# A helical minibinder against an arginine repressor

The surface covered by the binder was a stretch of β-sheet, with adjoining loops and part of a helix, on an arginine repressor from Planctomycetota.

Target sequence: MPGKTRRHSRIRELIASRRVHSQEELGALLASEGLHATQGTLSRDLRELGVLKGPEGYSLPGQTPVREQAPRELERAIRERLVSARQAGNLVILRTAPGHASALAVEVDRAQPEGAVGTVAGDDTVFVAAPSPAKAARLTRLLLSLSASN

Starting binder, 73 residues: SSDEEVAQAIASDRSLLRFLDFFPSGDDAGPRPGESPAEFRRRTAIRVLRKALSGPLRIAEAEQRRRARRRSQ

All structures and effects on binding were computed, and none was measured by experiment. Each design was compared with its parent, the best binder up to that point. Mutations always refer to the binder, and the residues they contact belong to the target.

## The helices facing the sheet

The first design combined D21S in helix 2 with L53N in helix 3. The starting binder could not be placed reliably on the target, so neither residue had known partners. In simulations, the variant was predicted to bind less favorably than its parent. Its placement was also uncertain, leaving no contacts to explain the result.

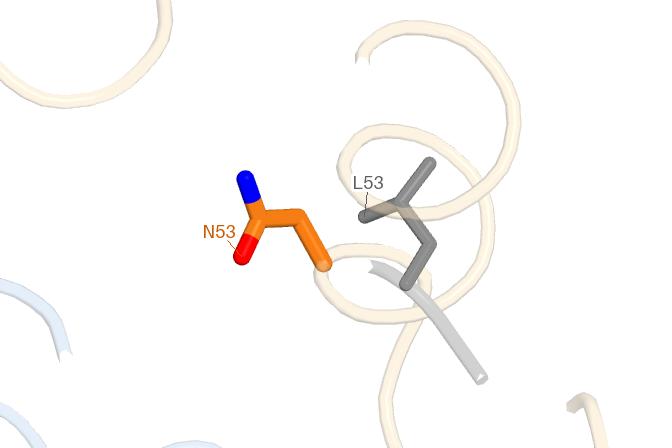
L53N, with the old binder overlaid on the new pose and no target residue near enough to draw; close-ups show old side chains in gray, new ones in orange and target residues in blue. Throughout, dashed lines are the polar contacts of just the one model drawn; the discussion ignores those that don't recur across predictions.

F19M/L49F changed the same two helices, again at positions without known partners. Predicted binding improved, and this design became the parent. A defined complex emerged, with M19 against target V120 and F49 spread over target L91, G118, T119, V120, F127, V128 and A129. Covering this largely nonpolar patch probably anchored the binder, although the two contributions could not be separated.

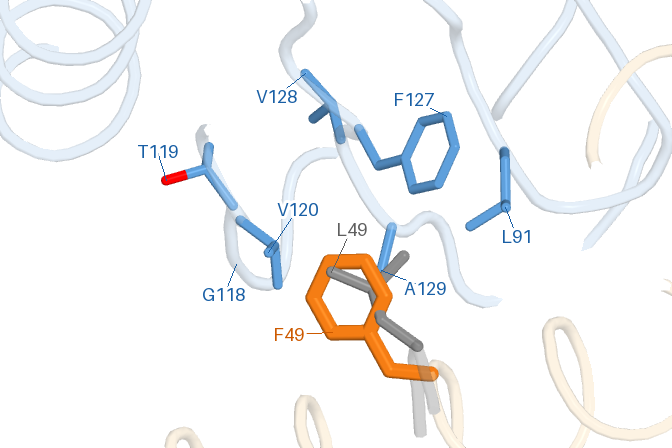
L49F with target L91, V120, F127 and A129.

L16A/M19I altered helix 2, where L16 lay against target G122, T125 and F127, and M19 against V120. The predicted effect was much weaker binding. The model no longer settled on a placement, perhaps because alanine could not fill the space that leucine had occupied.

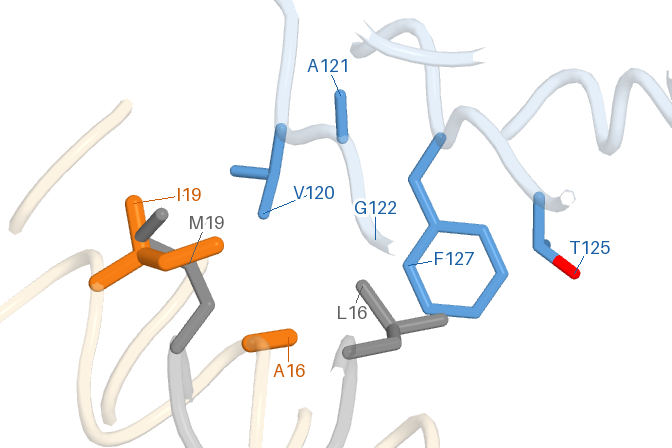
L16A/M19I overlaid on the parent's pose, with target V120, T125 and F127.

A9G/A45P replaced two alanines, A9 touching target I93 and F127, and A45 touching V117. Adding these mutations was expected to weaken binding greatly. No dependable complex remained. Glycine and proline both tend to destabilize helices, so the binder's shape may have suffered along with its packing.

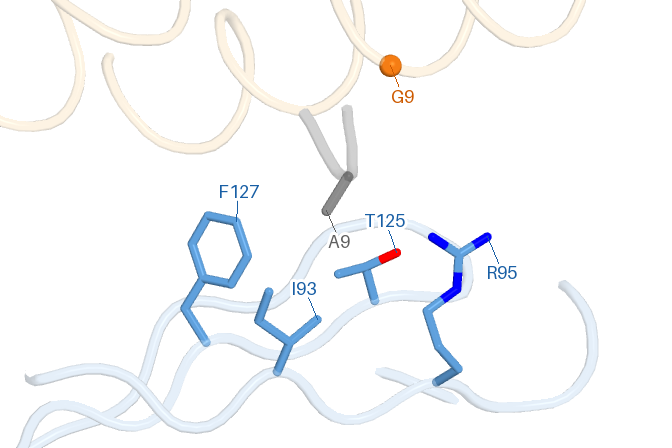
A9G overlaid on the parent's pose, with target I93 and F127.

V48E/L53N made two helix 3 positions polar, where V48 had contacted target A129 and L53 had contacted F127. The computed effect on affinity was highly beneficial, and the pair was kept. The binder shifted: E48 had no lasting partner, N53 only grazed target L91, and binder F23 left target V120. Binder S15 traded packing on target G122 and D123 for a hydrogen bond to the D123 backbone. The gain probably came from the new seating. L53N had also appeared in the rejected first design, so it could not be judged apart from its context.

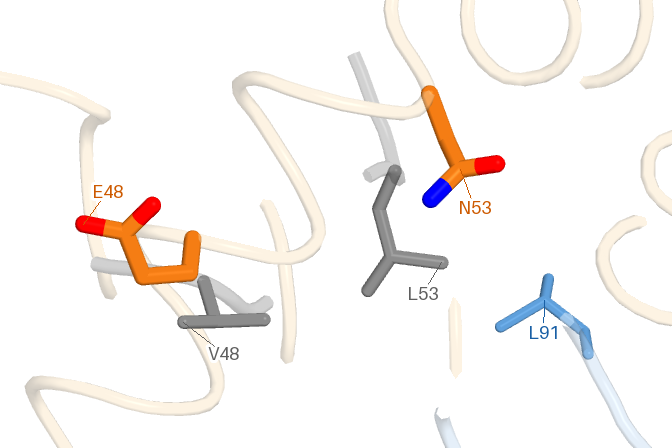
V48E/L53N near target L91, with the old binder overlaid on the new pose.

## Helix 1 and helix 3

V6S/P37L changed V6, which rested on target L91 and F127, and P37, which touched target E33. The variant was predicted to bind far less favorably, and its position became uncertain. A small, polar serine was plausibly a poor cover for the two hydrophobic partners of V6.

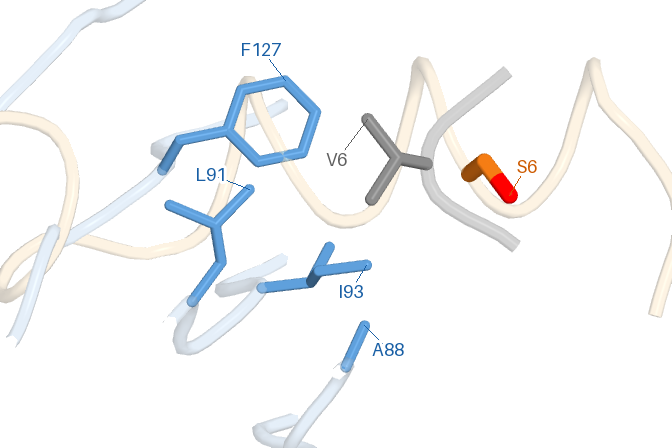
V6S overlaid on the parent's pose, with target L91 and F127.

I46M/F49L modified I46, in light contact with target V120, and F49, which lay on V120 and F127. Modelled binding worsened sharply, with no reliable placement. Leucine had also occupied position 49 in the poorly placed starting binder, suggesting a poor fit there, though M46 may have contributed.

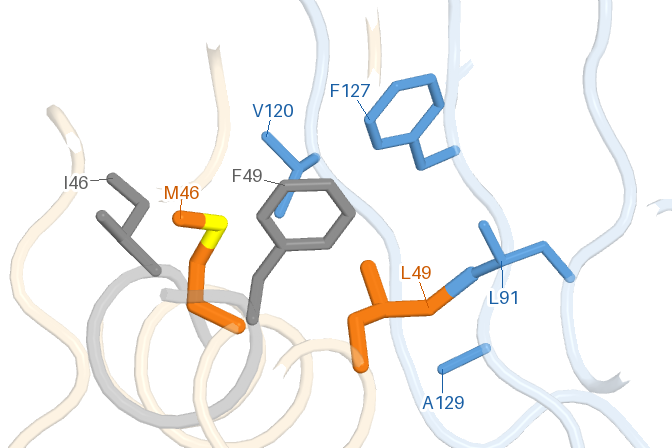
I46M/F49L with target L91, V120, F127 and A129.

S12N/R14Y involved S12, which brushed target R95, and R14, which leaned on D123. The expected result was much weaker binding. The complex became ill-defined, possibly in part because a positive charge had been removed beside an acidic target loop.

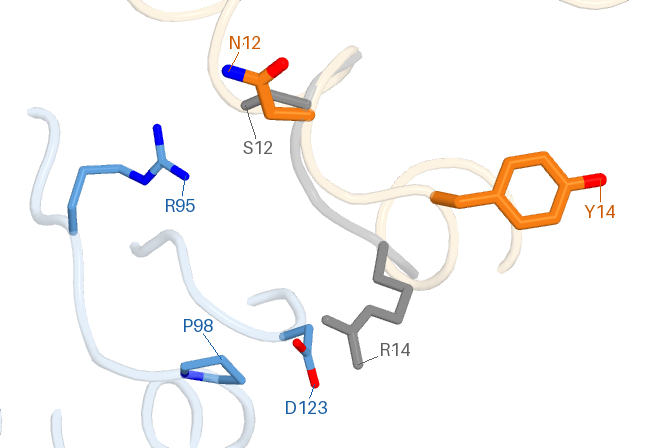
S12N/R14Y overlaid on the parent's pose, with target R95 and D123.

S2T/N53V changed S2, which sat against target A88, and N53, at the fringe of L91. These mutations were expected to weaken binding considerably. T2 retained A88, V53 just reached target F127, and binder M19 gained contact with target V120 as the binder moved. These contacts did not explain the loss, though the altered seating may have mattered.

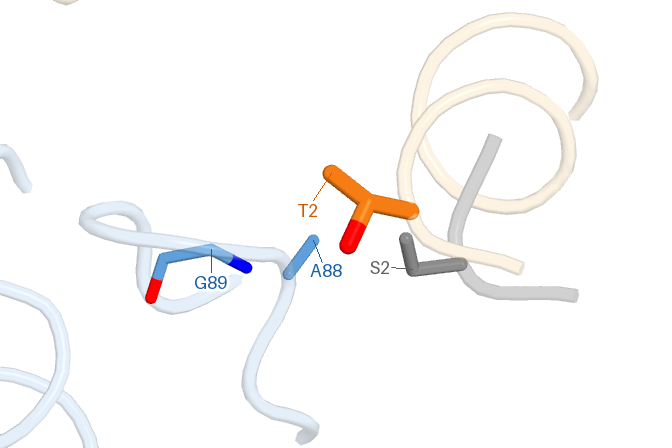
S2T with target A88 and G89.

## The acidic target loop and its surroundings

D13S/F49Y altered F49, on target V120 and F127, and D13, in the loop after helix 1. D13 nestled against target G122, D123 and T125, hydrogen-bonding to the backbone of D123, D124 and T125 and to the T125 side chain, despite the nearby negative charge of D124. The predicted effect on affinity was severely detrimental, and no clear placement survived. Serine probably could not reproduce that network, while tyrosine may have brought a hydroxyl onto nonpolar surface.

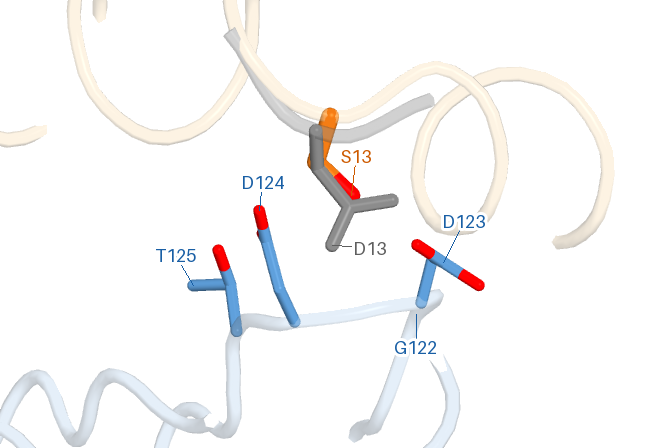
D13S overlaid on the parent's pose, with target G122, D123, D124 and T125.

E5R/A9W changed E5, which formed a salt bridge with target R86, and A9, which fitted against I93 and F127. In simulations, the variant was predicted to bind much less favorably and lacked a settled position. Charge repulsion at position 5 or crowding at position 9 could each account for this.

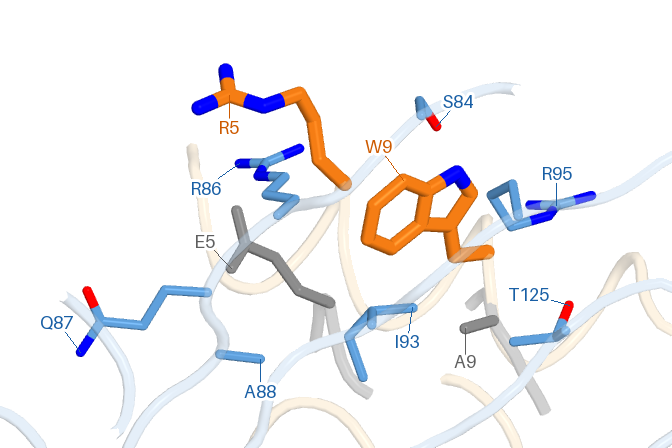
E5R/A9W with target R86, I93 and R95.

D21S/K51E replaced two residues that had no persistent contact with the target. Computed binding improved, making this the new parent. Neither replacement found a partner, but binder F49 gained target L91, and S15 lost its hydrogen bond to the target D123 backbone. The benefit was presumably indirect, and the contacts left its cause unclear.

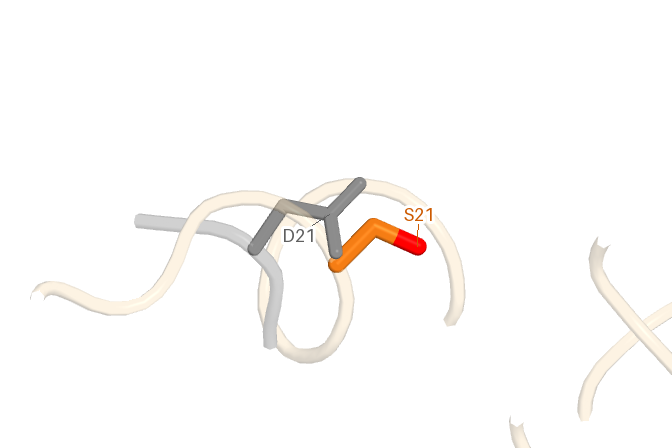
D21S, with no target residue near enough to draw.

D13E/L16D lengthened the aspartate bonded to the target loop and charged the leucine lying on target G122, T125 and F127. The expected effect was a steep fall in binding strength. The binder could not be placed with confidence. Glutamate may have overshot the hydrogen-bonding site, and burying a charge against F127 would be costly.

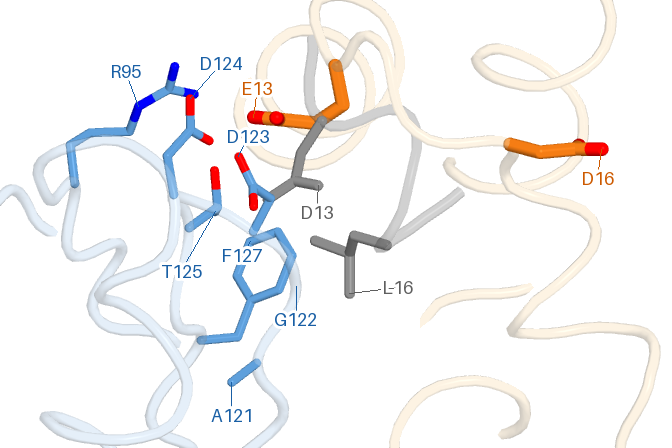
D13E/L16D overlaid on the parent's pose, with target D123, T125 and F127.

E5V/L16V changed the same leucine along with E5, which in this parent only skimmed target R86, Q87, A88 and I93. Adding the pair was predicted to make binding much weaker, and the placement was again uncertain. Valine preserved hydrophobic character at position 16 but may have lacked the reach of leucine.

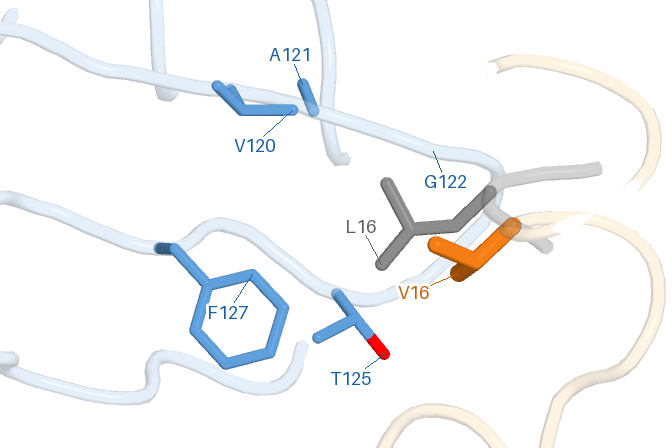
L16V overlaid on the parent's pose, with target G122, T125 and F127.

## The sheet face and neighboring helix

A9L/M19Q changed A9, on target I93 and F127, and M19, in slight contact with V120 and A121. The modelled effect on affinity was strongly detrimental. L9 touched target I93 and R95, while Q19 met V120 and hydrogen-bonded to the A121 backbone. Binder L16, L20 and R41 gained contacts, but V6 lost target L91 and F127, and S12 lost a hydrogen bond to target R95. The larger residue at position 9 may have levered helix 1 off the sheet.

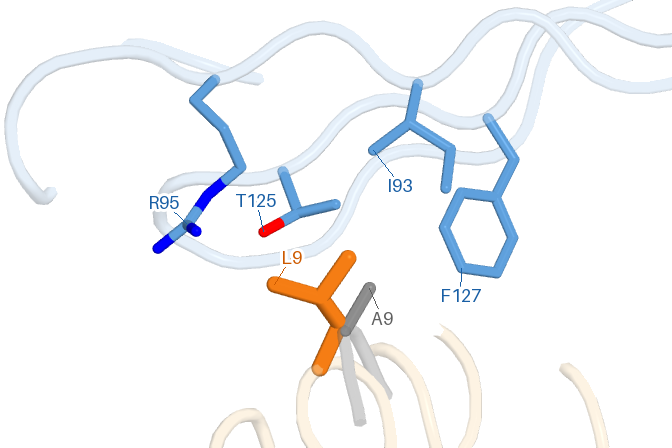
A9L with target I93, R95 and F127.

F23P/F49I replaced F23, a loop residue by then without a stable partner, and F49, which covered target L91, V120 and F127. This variant was predicted to bind more favorably and was carried forward. I49 lay on target L91, F127 and A129. Binder L20 reached target F127, S15 took over G122 from L16, and R41 formed a salt bridge with target D109. The branched shape of isoleucine may have allowed closer seating, or proline may have stiffened the loop.

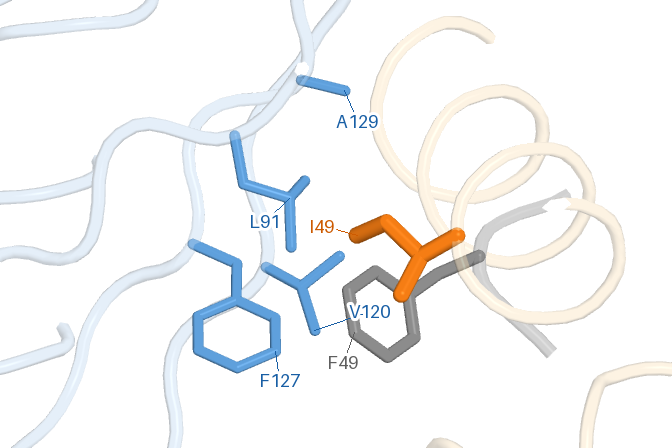
F49I with target L91, V120, F127 and A129.

D13A/L16M changed D13, still bonded to the target loop, and L16, now on target V120, T125 and F127. Predicted binding worsened greatly, leaving no trustworthy complex. Alanine could make none of the aspartate's side-chain hydrogen bonds, a plausible cause whatever methionine contributed.

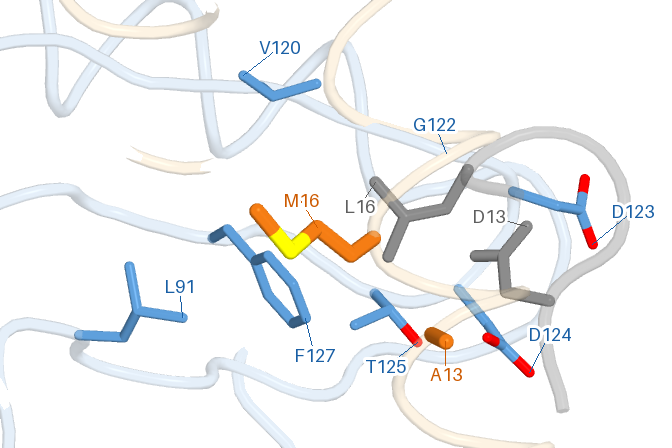
D13A/L16M overlaid on the parent's pose, with target D123, T125 and F127.

I10Y/R41K altered I10, which rested on target F127, and R41, which paired with D109 and lay against Q112. The computed effect was far weaker binding. Y10 scarcely reached F127, and K41 contacted target G118 and the D109 backbone without forming the salt bridge. New contacts from binder L20 to target V120 and from A45 to T119 apparently did not compensate.

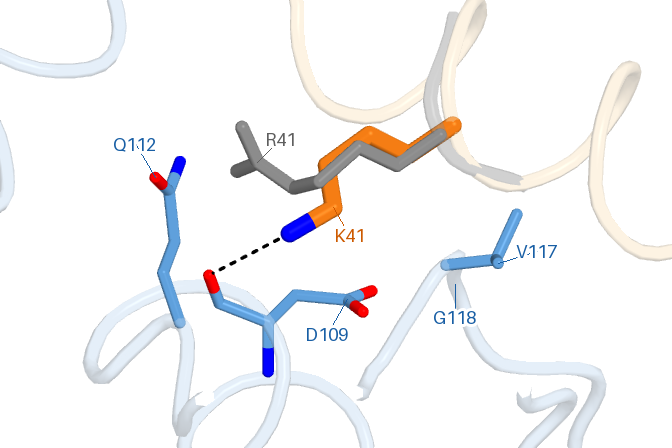
R41K with target D109, Q112 and G118, the old binder overlaid on the new pose.

## What the target wants from a binder

The best design was the one produced by F23P/F49I. Relative to the start it carried F19M/D21S/F23P/V48E/L49I/K51E/L53N, with a confidently modelled interface and much stronger predicted binding.

Final binder: SSDEEVAQAIASDRSLLRMLSFPPSGDDAGPRPGESPAEFRRRTAIREIREANSGPLRIAEAEQRRRARRRSQ

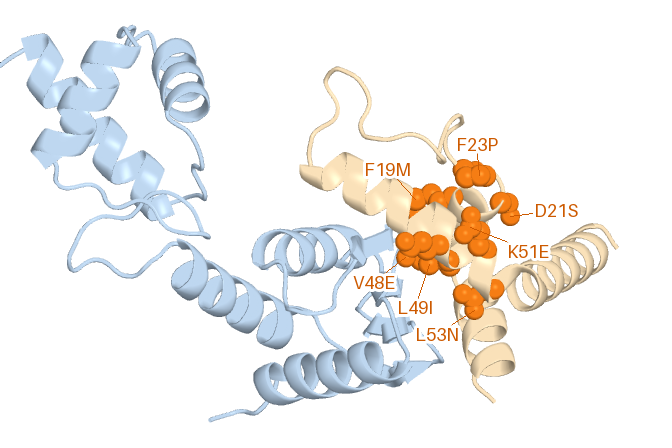
The final complex, with the target in pale blue, the binder in pale orange and side chains that differ from the start as orange spheres.

The predictions favored a closely fitted hydrophobic cover over target L91, I93, V120, F127 and A129, supplied by binder V6, A9, I10, L16, L20, I46 and I49. The preferred side chains were small at position 9, leucine at 16, and isoleucine or phenylalanine at 49. Around this core, they favored binder D13 hydrogen-bonded to the target loop and T125, E5 paired with target R86, S12 bonded to R95, and R41 paired with D109.

The predictions argued against replacing D13 or L16, adding bulk at 9 or 10, putting polar groups into the core, and introducing glycine or proline within the contacting helices. Because every design changed two residues, these preferences remained inferences about individual positions.